Engineer: The target is a GIY-YIG domain-containing protein from Alteromonadales. The site spans a helix, neighbouring strands and their loops, and the binder is a nanobody, with residues numbered sequentially along each chain.

Target: MVTEPKNTRKWFVYIVETKFGHWYTGITTDVAKRLEAHSSGTGAKNLKGKGPLTLIFSHPVGDKSEASKLEWQIKKLSKTQKIQLVQSKGQSSNATIKSLMKLTTC

Starting nanobody: EVQLVESGGGLVQPGGSLRLSCAASGFTFSYNAMSWVRQAPGKGLEWIGRINVVGNTFYNPSLKSLVTISRDNSKNTLYLQMNSLRAEDTATYYCAKNSPKGGNIDGLDGLDYWGQGTTVTVSS

Modelled complex:
Amino acid sequence: MVTEPKNTRKWFVYIVETKFGHWYTGITTDVAKRLEAHSSGTGAKNLKGKGPLTLIFSHPVGDKSEASKLEWQIKKLSKTQKIQLVQSKGQSSNATIKSLMKLTTC
Amino acid sequence: EVQLVESGGGLVQPGGSLRLSCAASGFTFSYNAMSWVRQAPGKGLEWIGRINVVGNTFYNPSLKSLVTISRDNSKNTLYLQMNSLRAEDTATYYCAKNSPKGGNIDGLDGLDYWGQGTTVTVSS
Repeated sequence: MVTEPKNTRKWFVYIVETKFGHWYTGITTDVAKRLEAHSSGTGAKNLKGKGPLTLIFSHPVGDKSEASKLEWQIKKLSKTQKIQLVQSKGQSSNATIKSLMKLTTC
Repeated sequence: EVQLVESGGGLVQPGGSLRLSCAASGFTFSYNAMSWVRQAPGKGLEWIGRINVVGNTFYNPSLKSLVTISRDNSKNTLYLQMNSLRAEDTATYYCAKNSPKGGNIDGLDGLDYWGQGTTVTVSS
């Protein structure tokens, strides 16, 4: 039996690039607000002082649990695999994300 | 093996514009961030900016209003458009490939291959 969710916020996985060219993967319900927090120093500690940050990838996922599992899978990708992910478009990125989500649920 | 060949330099009058090109070979151009750097006569290296693998650009704040970096991955070519040029923009301009590891200090850190440079002279 499906119940109405109490929390309707959709979680996103995202990747940002620091001013030094390093990539950080995270999750959030509001990508723009999260990037502002990172840039102002109230976000992730490893990003403090590394602005300006540039969003290079974001993708809707689902609930927080699904997003956290996908975040972990993306963090395991090689740099080349991450490049292929961020350069993918539309249906190709959806298929890649769906495949990574299956790895976390299997 | 990695080769970066700049072109498009020359003499330009103050207030003029110029577009530099950098032909790349010997590596997968589209998988690499690329940078422009310049060196005025008798001065140190000055990082101009970077373009990443998705086309987003990062600029030296002091040069942001003068320059635009772009890339054409189908032609393996990096571009630097310069506008409203001044005498102090006289320099040798270098194309550089960013290391996959990135840098840790500034825009010059983590540039692993450099071109020979092309000279821009801004003079009346």

Analyst: All the structures and shifts in binding here come from computation, not measurement. At the start, the binder's CDR1 lies against the helix, CDR2 reaches across the strands, and CDR3 makes backbone hydrogen bonds. Each mutant is built on and compared with the baseline, the best design so far.

Engineer: Quick sanity check on N52H: gain, loss, or wash?

Analyst: A predicted wash, so Asn52 stays. In CDR2, both asparagine and histidine hydrogen-bond to the target's Glu17 and rest against it. The pose shifts, bringing binder Val54 against target Trp23 and letting binder Asn56 bond to Glu17 and Thr54, but with no net benefit.

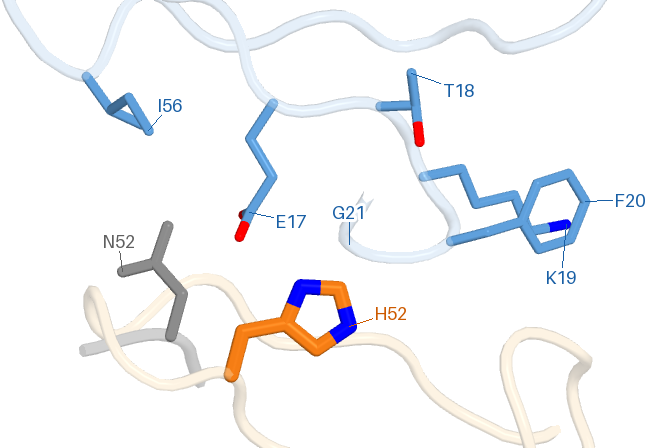
N52H near Glu17, with the old side chain gray, the new one orange and target residues blue. Throughout, dashed lines are the polar contacts of just the one model drawn; the text follows the consensus of the predictions, so the two can differ.

Engineer: I'm tempted to drop N56I from the panel. Would that mean missing a better binder?

Analyst: Yes, keep it; it is predicted to bind better and becomes the baseline. In CDR2, Asn56 touches the target's Thr54 and hydrogen-bonds to the Leu55 backbone. Isoleucine gives up that bond but stays against Thr54, so a nonpolar surface may be worth more here than a polar link that competes with water.

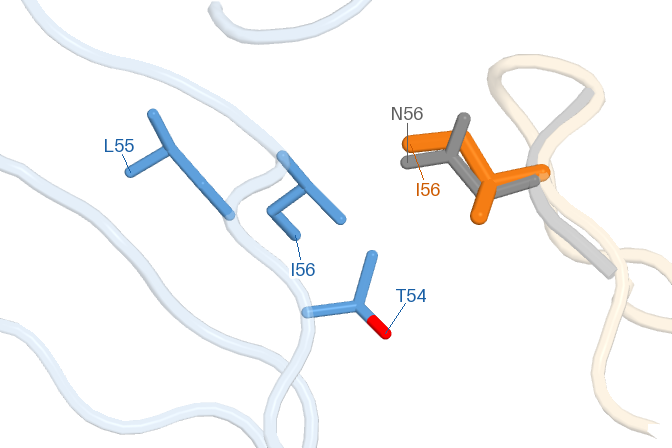
N56I beside target Thr54, Leu55 and Ile56.

Engineer: If the V53I mutant were made, would it lose grip on the target?

Analyst: Yes, its grip is expected to loosen. Val53 in CDR2 sits against the target's Trp23 and Ile83, its backbone bonded to Gln87. Isoleucine touches all three but loses the bond. Binder Tyr31 also leaves target Thr80, and binder Phe58 leaves Glu17, suggesting that the extra bulk disturbs the fit.

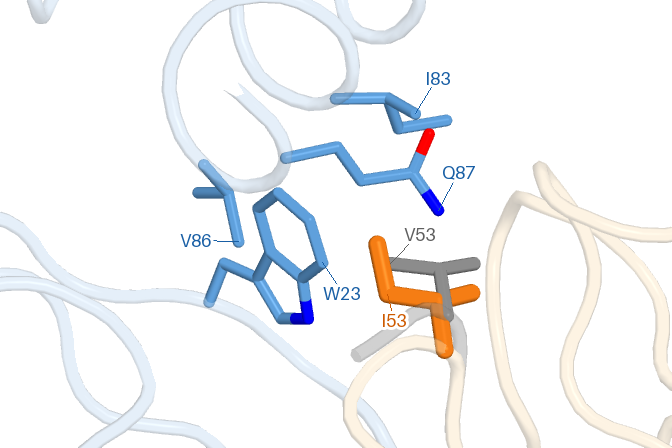
V53I among target Trp23, Ile83, Val86 and Gln87.

Engineer: Does the N52Q mutant retain less affinity than the baseline?

Analyst: Yes, far less in the prediction. Asn52 bonds to and rests on the target's Glu17, whereas the glutamine mutant cannot be placed reliably. Its amide may reach too far on the longer, more flexible side chain. Size alone is an unlikely reason, since histidine is tolerated.

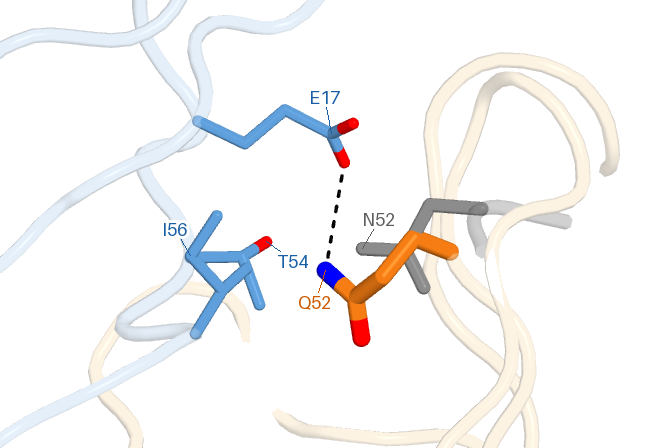
N52Q with target Glu17, Thr54 and Ile56.

Engineer: Is Y31D a gain, a loss, or a wash?

Analyst: A large predicted loss. Tyr31 in CDR1 lies along the target helix, covering Thr80, Ile83 and Gln87 and hydrogen-bonding to Gln84. With aspartate, no trustworthy binding arrangement emerges. A short, charged group is probably a poor replacement for a broad ring on this partly nonpolar surface.

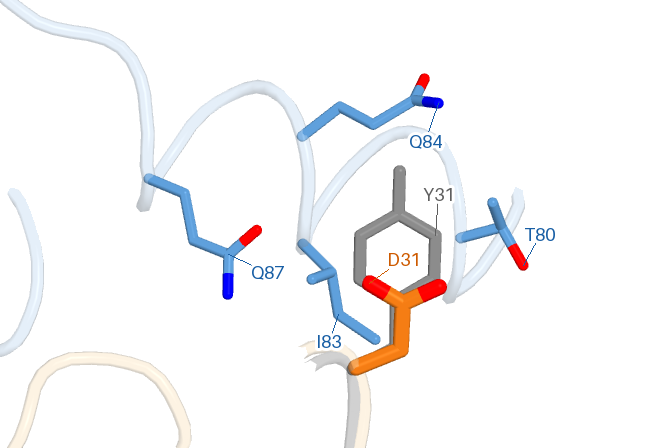
Y31D laid onto the earlier design's pose, beside target Thr80, Ile83, Gln84 and Gln87.

Engineer: Would dropping F58H mean missing a better binder?

Analyst: Yes, predicted binding improves, and His58 joins the baseline. Phe58 in CDR2 leans on the target's Glu17 and Thr54. Histidine keeps only Thr54 but adds a hydrogen bond to it, so a polar ring seems to suit that hydroxyl. In CDR3, Ile105 now meets target Lys19 and Phe20 and bonds backbone to backbone with Lys19, which may also help. Binder Tyr31 loses its contact with Gln87, and binder Arg50 and Pro100 lose their bonds to Lys19 and Lys79, respectively.

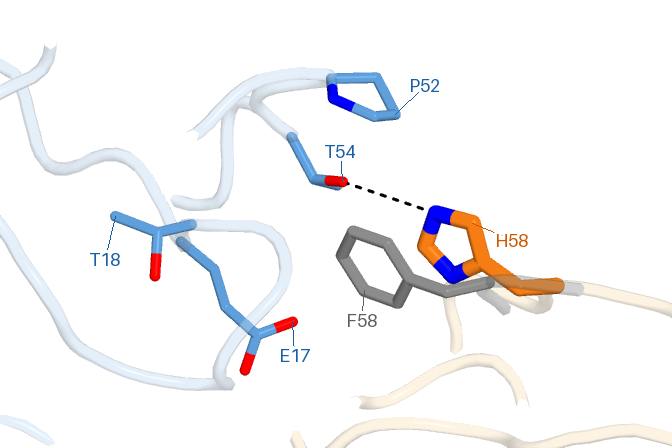
F58H near target Glu17 and Thr54.

Engineer: Would R50K loosen the nanobody's grip?

Analyst: Yes, the modelled grip loosens. In this baseline, Arg50 of CDR2 forms a salt bridge with the target's Glu17. Lysine only grazes the stretch from Glu17 to Gly21, and binder Ile105 loses its hold on Lys19 and Phe20. Positive charge alone seems insufficient without arginine's reach and forked hydrogen-bonding tip.

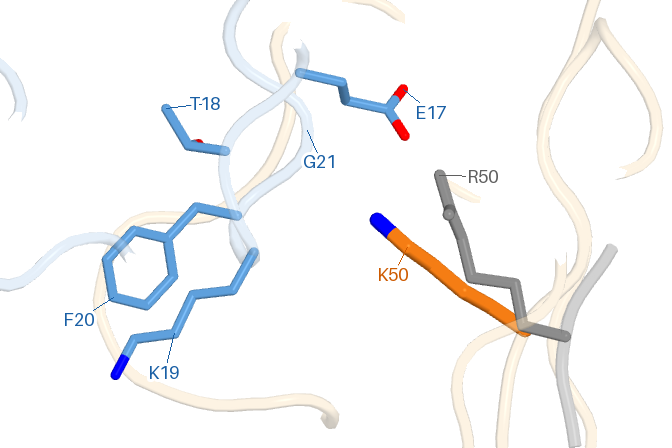
R50K beside the target stretch from Glu17 to Gly21.

Engineer: Does a mutant with both Y31S and G103N retain less affinity than the baseline?

Analyst: Yes, its computed affinity is far lower. The baseline's Tyr31 covers the target's Thr80, Ile83 and Gln84, while Gly103 in CDR3 bonds backbone to backbone with Phe20. The mutant has no dependable placement. Losing the ring or restricting the loop could each hurt, and their shares cannot be separated.

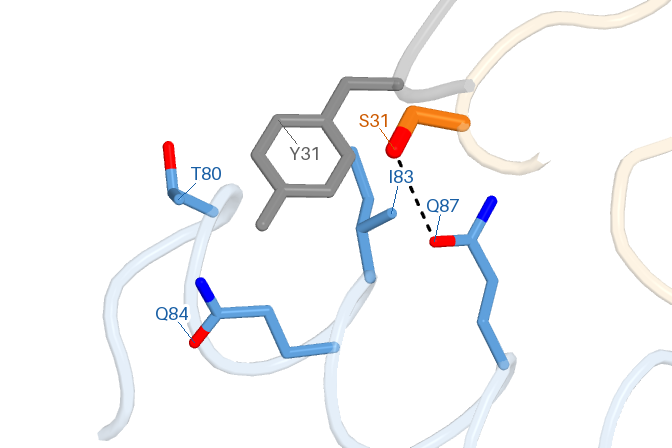
Y31S with target Thr80, Ile83, Gln84 and Gln87.

Engineer: Quick check on V53L: gain, loss, or wash?

Analyst: A large loss, as modelled. Like valine, leucine touches the target's Trp23 and keeps the backbone bond to Gln87. It also presses against Gln87, while binder Tyr31 stops resting on Gln84. Those differences hardly explain so large a drop, though with V53I they suggest little room for anything bigger than valine.

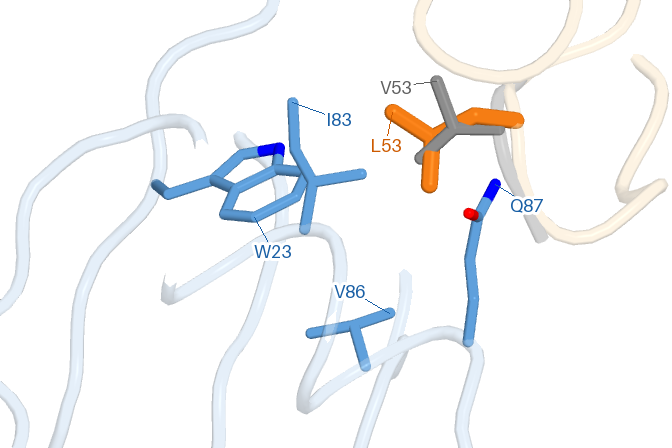
V53L among target Trp23, Ile83, Val86 and Gln87.

Engineer: I'm tempted to leave out R50K with V54F. Would I miss a better binder?

Analyst: No, drop it; predicted binding declines sharply. In the baseline, Arg50 pairs with the target's Glu17, and Val54 in CDR2 nestles against target Ile56 and Val86. The mutant yields no convincing pose. R50K is already harmful alone, and phenylalanine may add crowding, but no mutant isolates it.

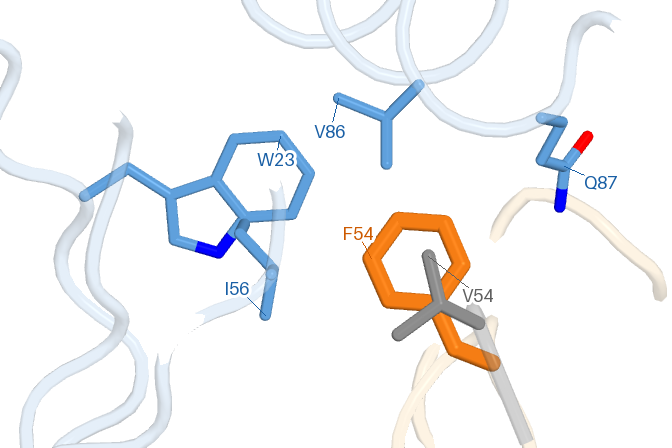
V54F near target Trp23, Ile56, Val86 and Gln87.

Engineer: If G102V were made, would it lose grip?

Analyst: Yes, a looser grip is predicted. Gly102 in CDR3 only brushes the target's Phe20 and His22. Valine settles against His22, but neighbouring binder Gly103 loses its backbone bond to Phe20. Glycine's flexibility may be what lets the loop make that bond.

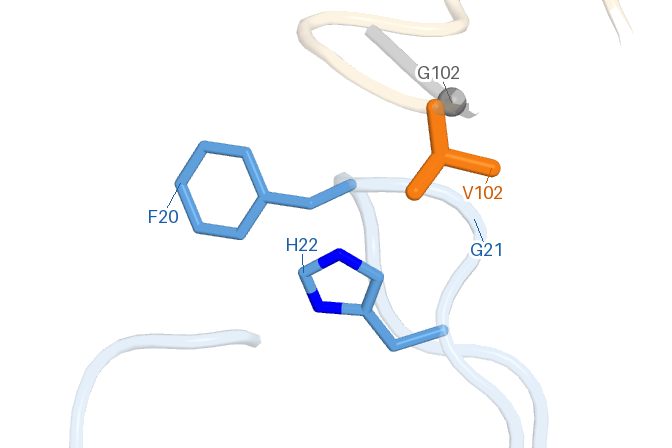
G102V beside target Phe20, Gly21 and His22.

Engineer: Does P100D with D106Y retain less affinity than the baseline?

Analyst: No, it is predicted to hold more, and both CDR3 changes carry forward. Position 100 has no lasting target contact as either proline or aspartate. Asp106 has none either, but Tyr106 lies against the target's Lys19 and Pro52, while binder Tyr31 loses its packing against Gln84. A ring plausibly suits proline and lysine's hydrocarbon stem, although this pair alone cannot assign the credit.

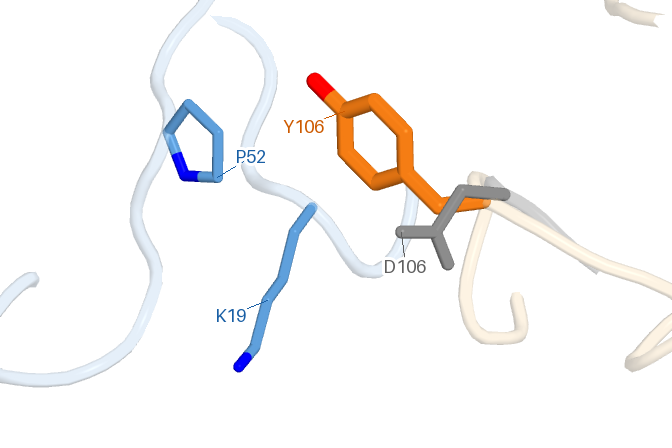
D106Y with target Lys19 and Pro52.

Engineer: And R50N: gain, loss, or wash?

Analyst: A computed loss. Arginine's salt bridge to the target's Glu17 disappears, and asparagine finds no stable contact in its place. It is shorter and uncharged, so with the lysine result this suggests that the position needs both charge and the appropriate geometry.

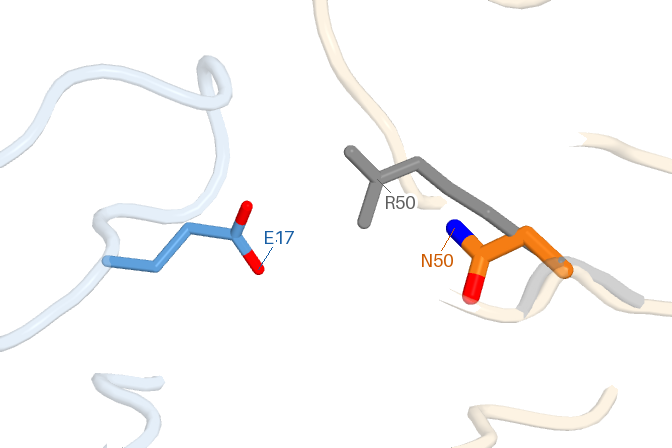
R50N with target Glu17.

Engineer: Suppose I drop H58N with I105P. Am I missing a better binder?

Analyst: No, binding is expected to decline. His58 bonds to and rests on the target's Thr54, which asparagine scarcely reaches. Proline loses Ile105's backbone bond to Lys19 and its packing against Lys19 and Phe20. Binder Arg50 trades its salt bridge for a bond to the Lys19 backbone, and Tyr106 leaves Lys19 and Pro52. New contacts from binder Asn52 to Glu17 and binder Lys101 to His22 do not compensate. Either change could be responsible.

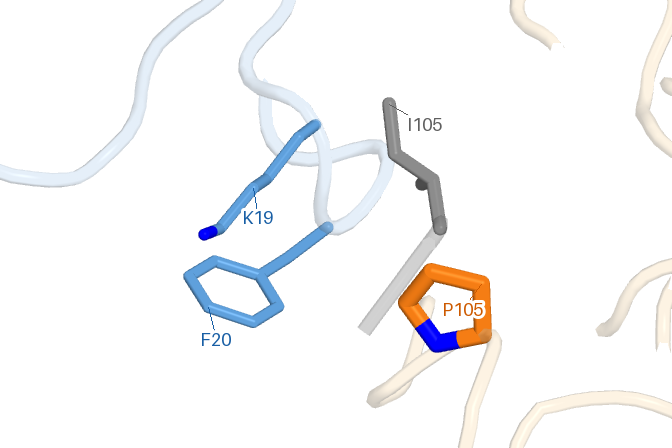
I105P near target Lys19 and Phe20, with the old binder laid onto the new pose.

Engineer: Would a Y106V mutant lose grip on the target?

Analyst: Yes, its predicted grip weakens. Tyr106 reaches the target's Lys19 and Pro52, while valine makes no consistent contact. Asp100 is present in both designs, so this supports a contribution from tyrosine itself, probably through the reach and breadth of its ring.

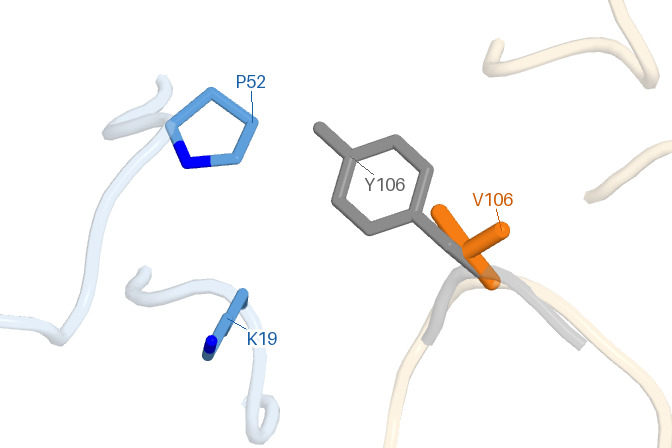
Y106V beside target Lys19 and Pro52.

Engineer: Does I105P alone retain less affinity than the baseline?

Analyst: Yes, it is predicted to retain less. Ile105 packs against the target's Lys19 and Phe20 and bonds to the Lys19 backbone, whereas proline merely skims Lys19. Proline has no backbone NH and constrains the loop, which likely explains the lost bond. Again the binder's Arg50 salt bridge and Tyr106 contacts go, while Arg50 bonds to Lys19 and Lys101 to His22. This change is enough to cause a loss, leaving the effect of H58N unresolved.

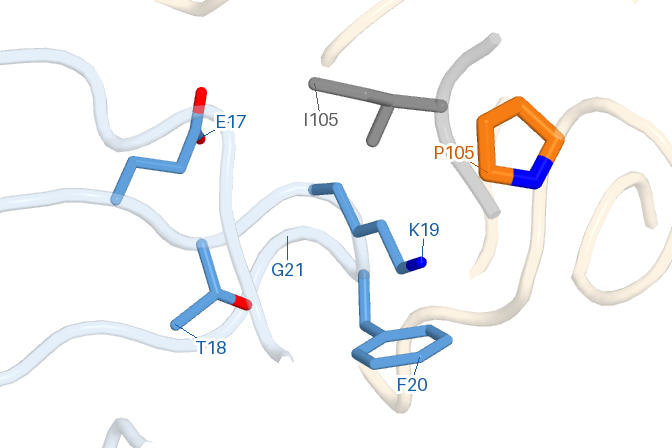
I105P beside the target stretch from Glu17 to Gly21.

Engineer: Which design comes out best overall?

Analyst: The one carrying N56I, F58H, P100D and D106Y. It is predicted to bind far better than the start, with moderate confidence in the modelled interface.

Its sequence: EVQLVESGGGLVQPGGSLRLSCAASGFTFSYNAMSWVRQAPGKGLEWIGRINVVGITHYNPSLKSLVTISRDNSKNTLYLQMNSLRAEDTATYYCAKNSDKGGNIYGLDGLDYWGQGTTVTVSS

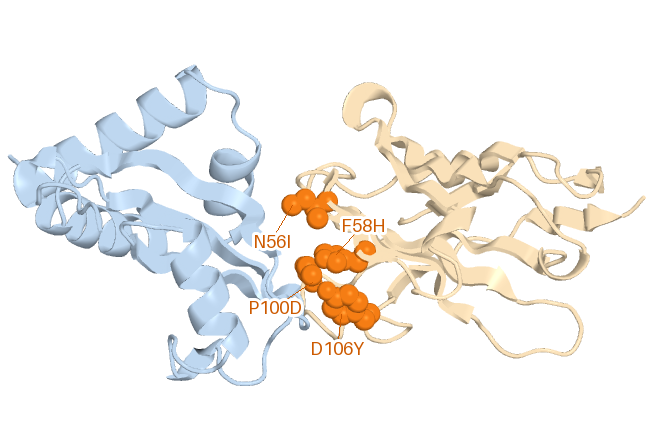
The whole final complex, with the target pale blue, the binder pale orange and side chains that differ from the start as orange spheres.

Engineer: So what does this target want from a binder?

Analyst: Along the target helix, the predictions favor a broad aromatic side chain that can hydrogen-bond, as binder Tyr31 does. Nearby, they favor compact nonpolar residues, with binder Val53 against Trp23 and, less certainly, Val54 against target Ile56 and Val86. The target's Glu17 is best served by a salt bridge from Arg50 and a hydrogen bond from Asn52, where histidine does about as well. Target Thr54 suits the binder's nonpolar Ile56 and polar His58 ring.

In CDR3, they favor backbone bonds from Gly103 and Ile105 to the target's Phe20 and Lys19, with Tyr106 covering Lys19 and Pro52. Asp100 has no demonstrated role of its own. They argue against larger side chains at binder position 53, glutamine at 52, lysine or asparagine at 50, aspartate at 31, valine at 102 or 106, and proline at 105.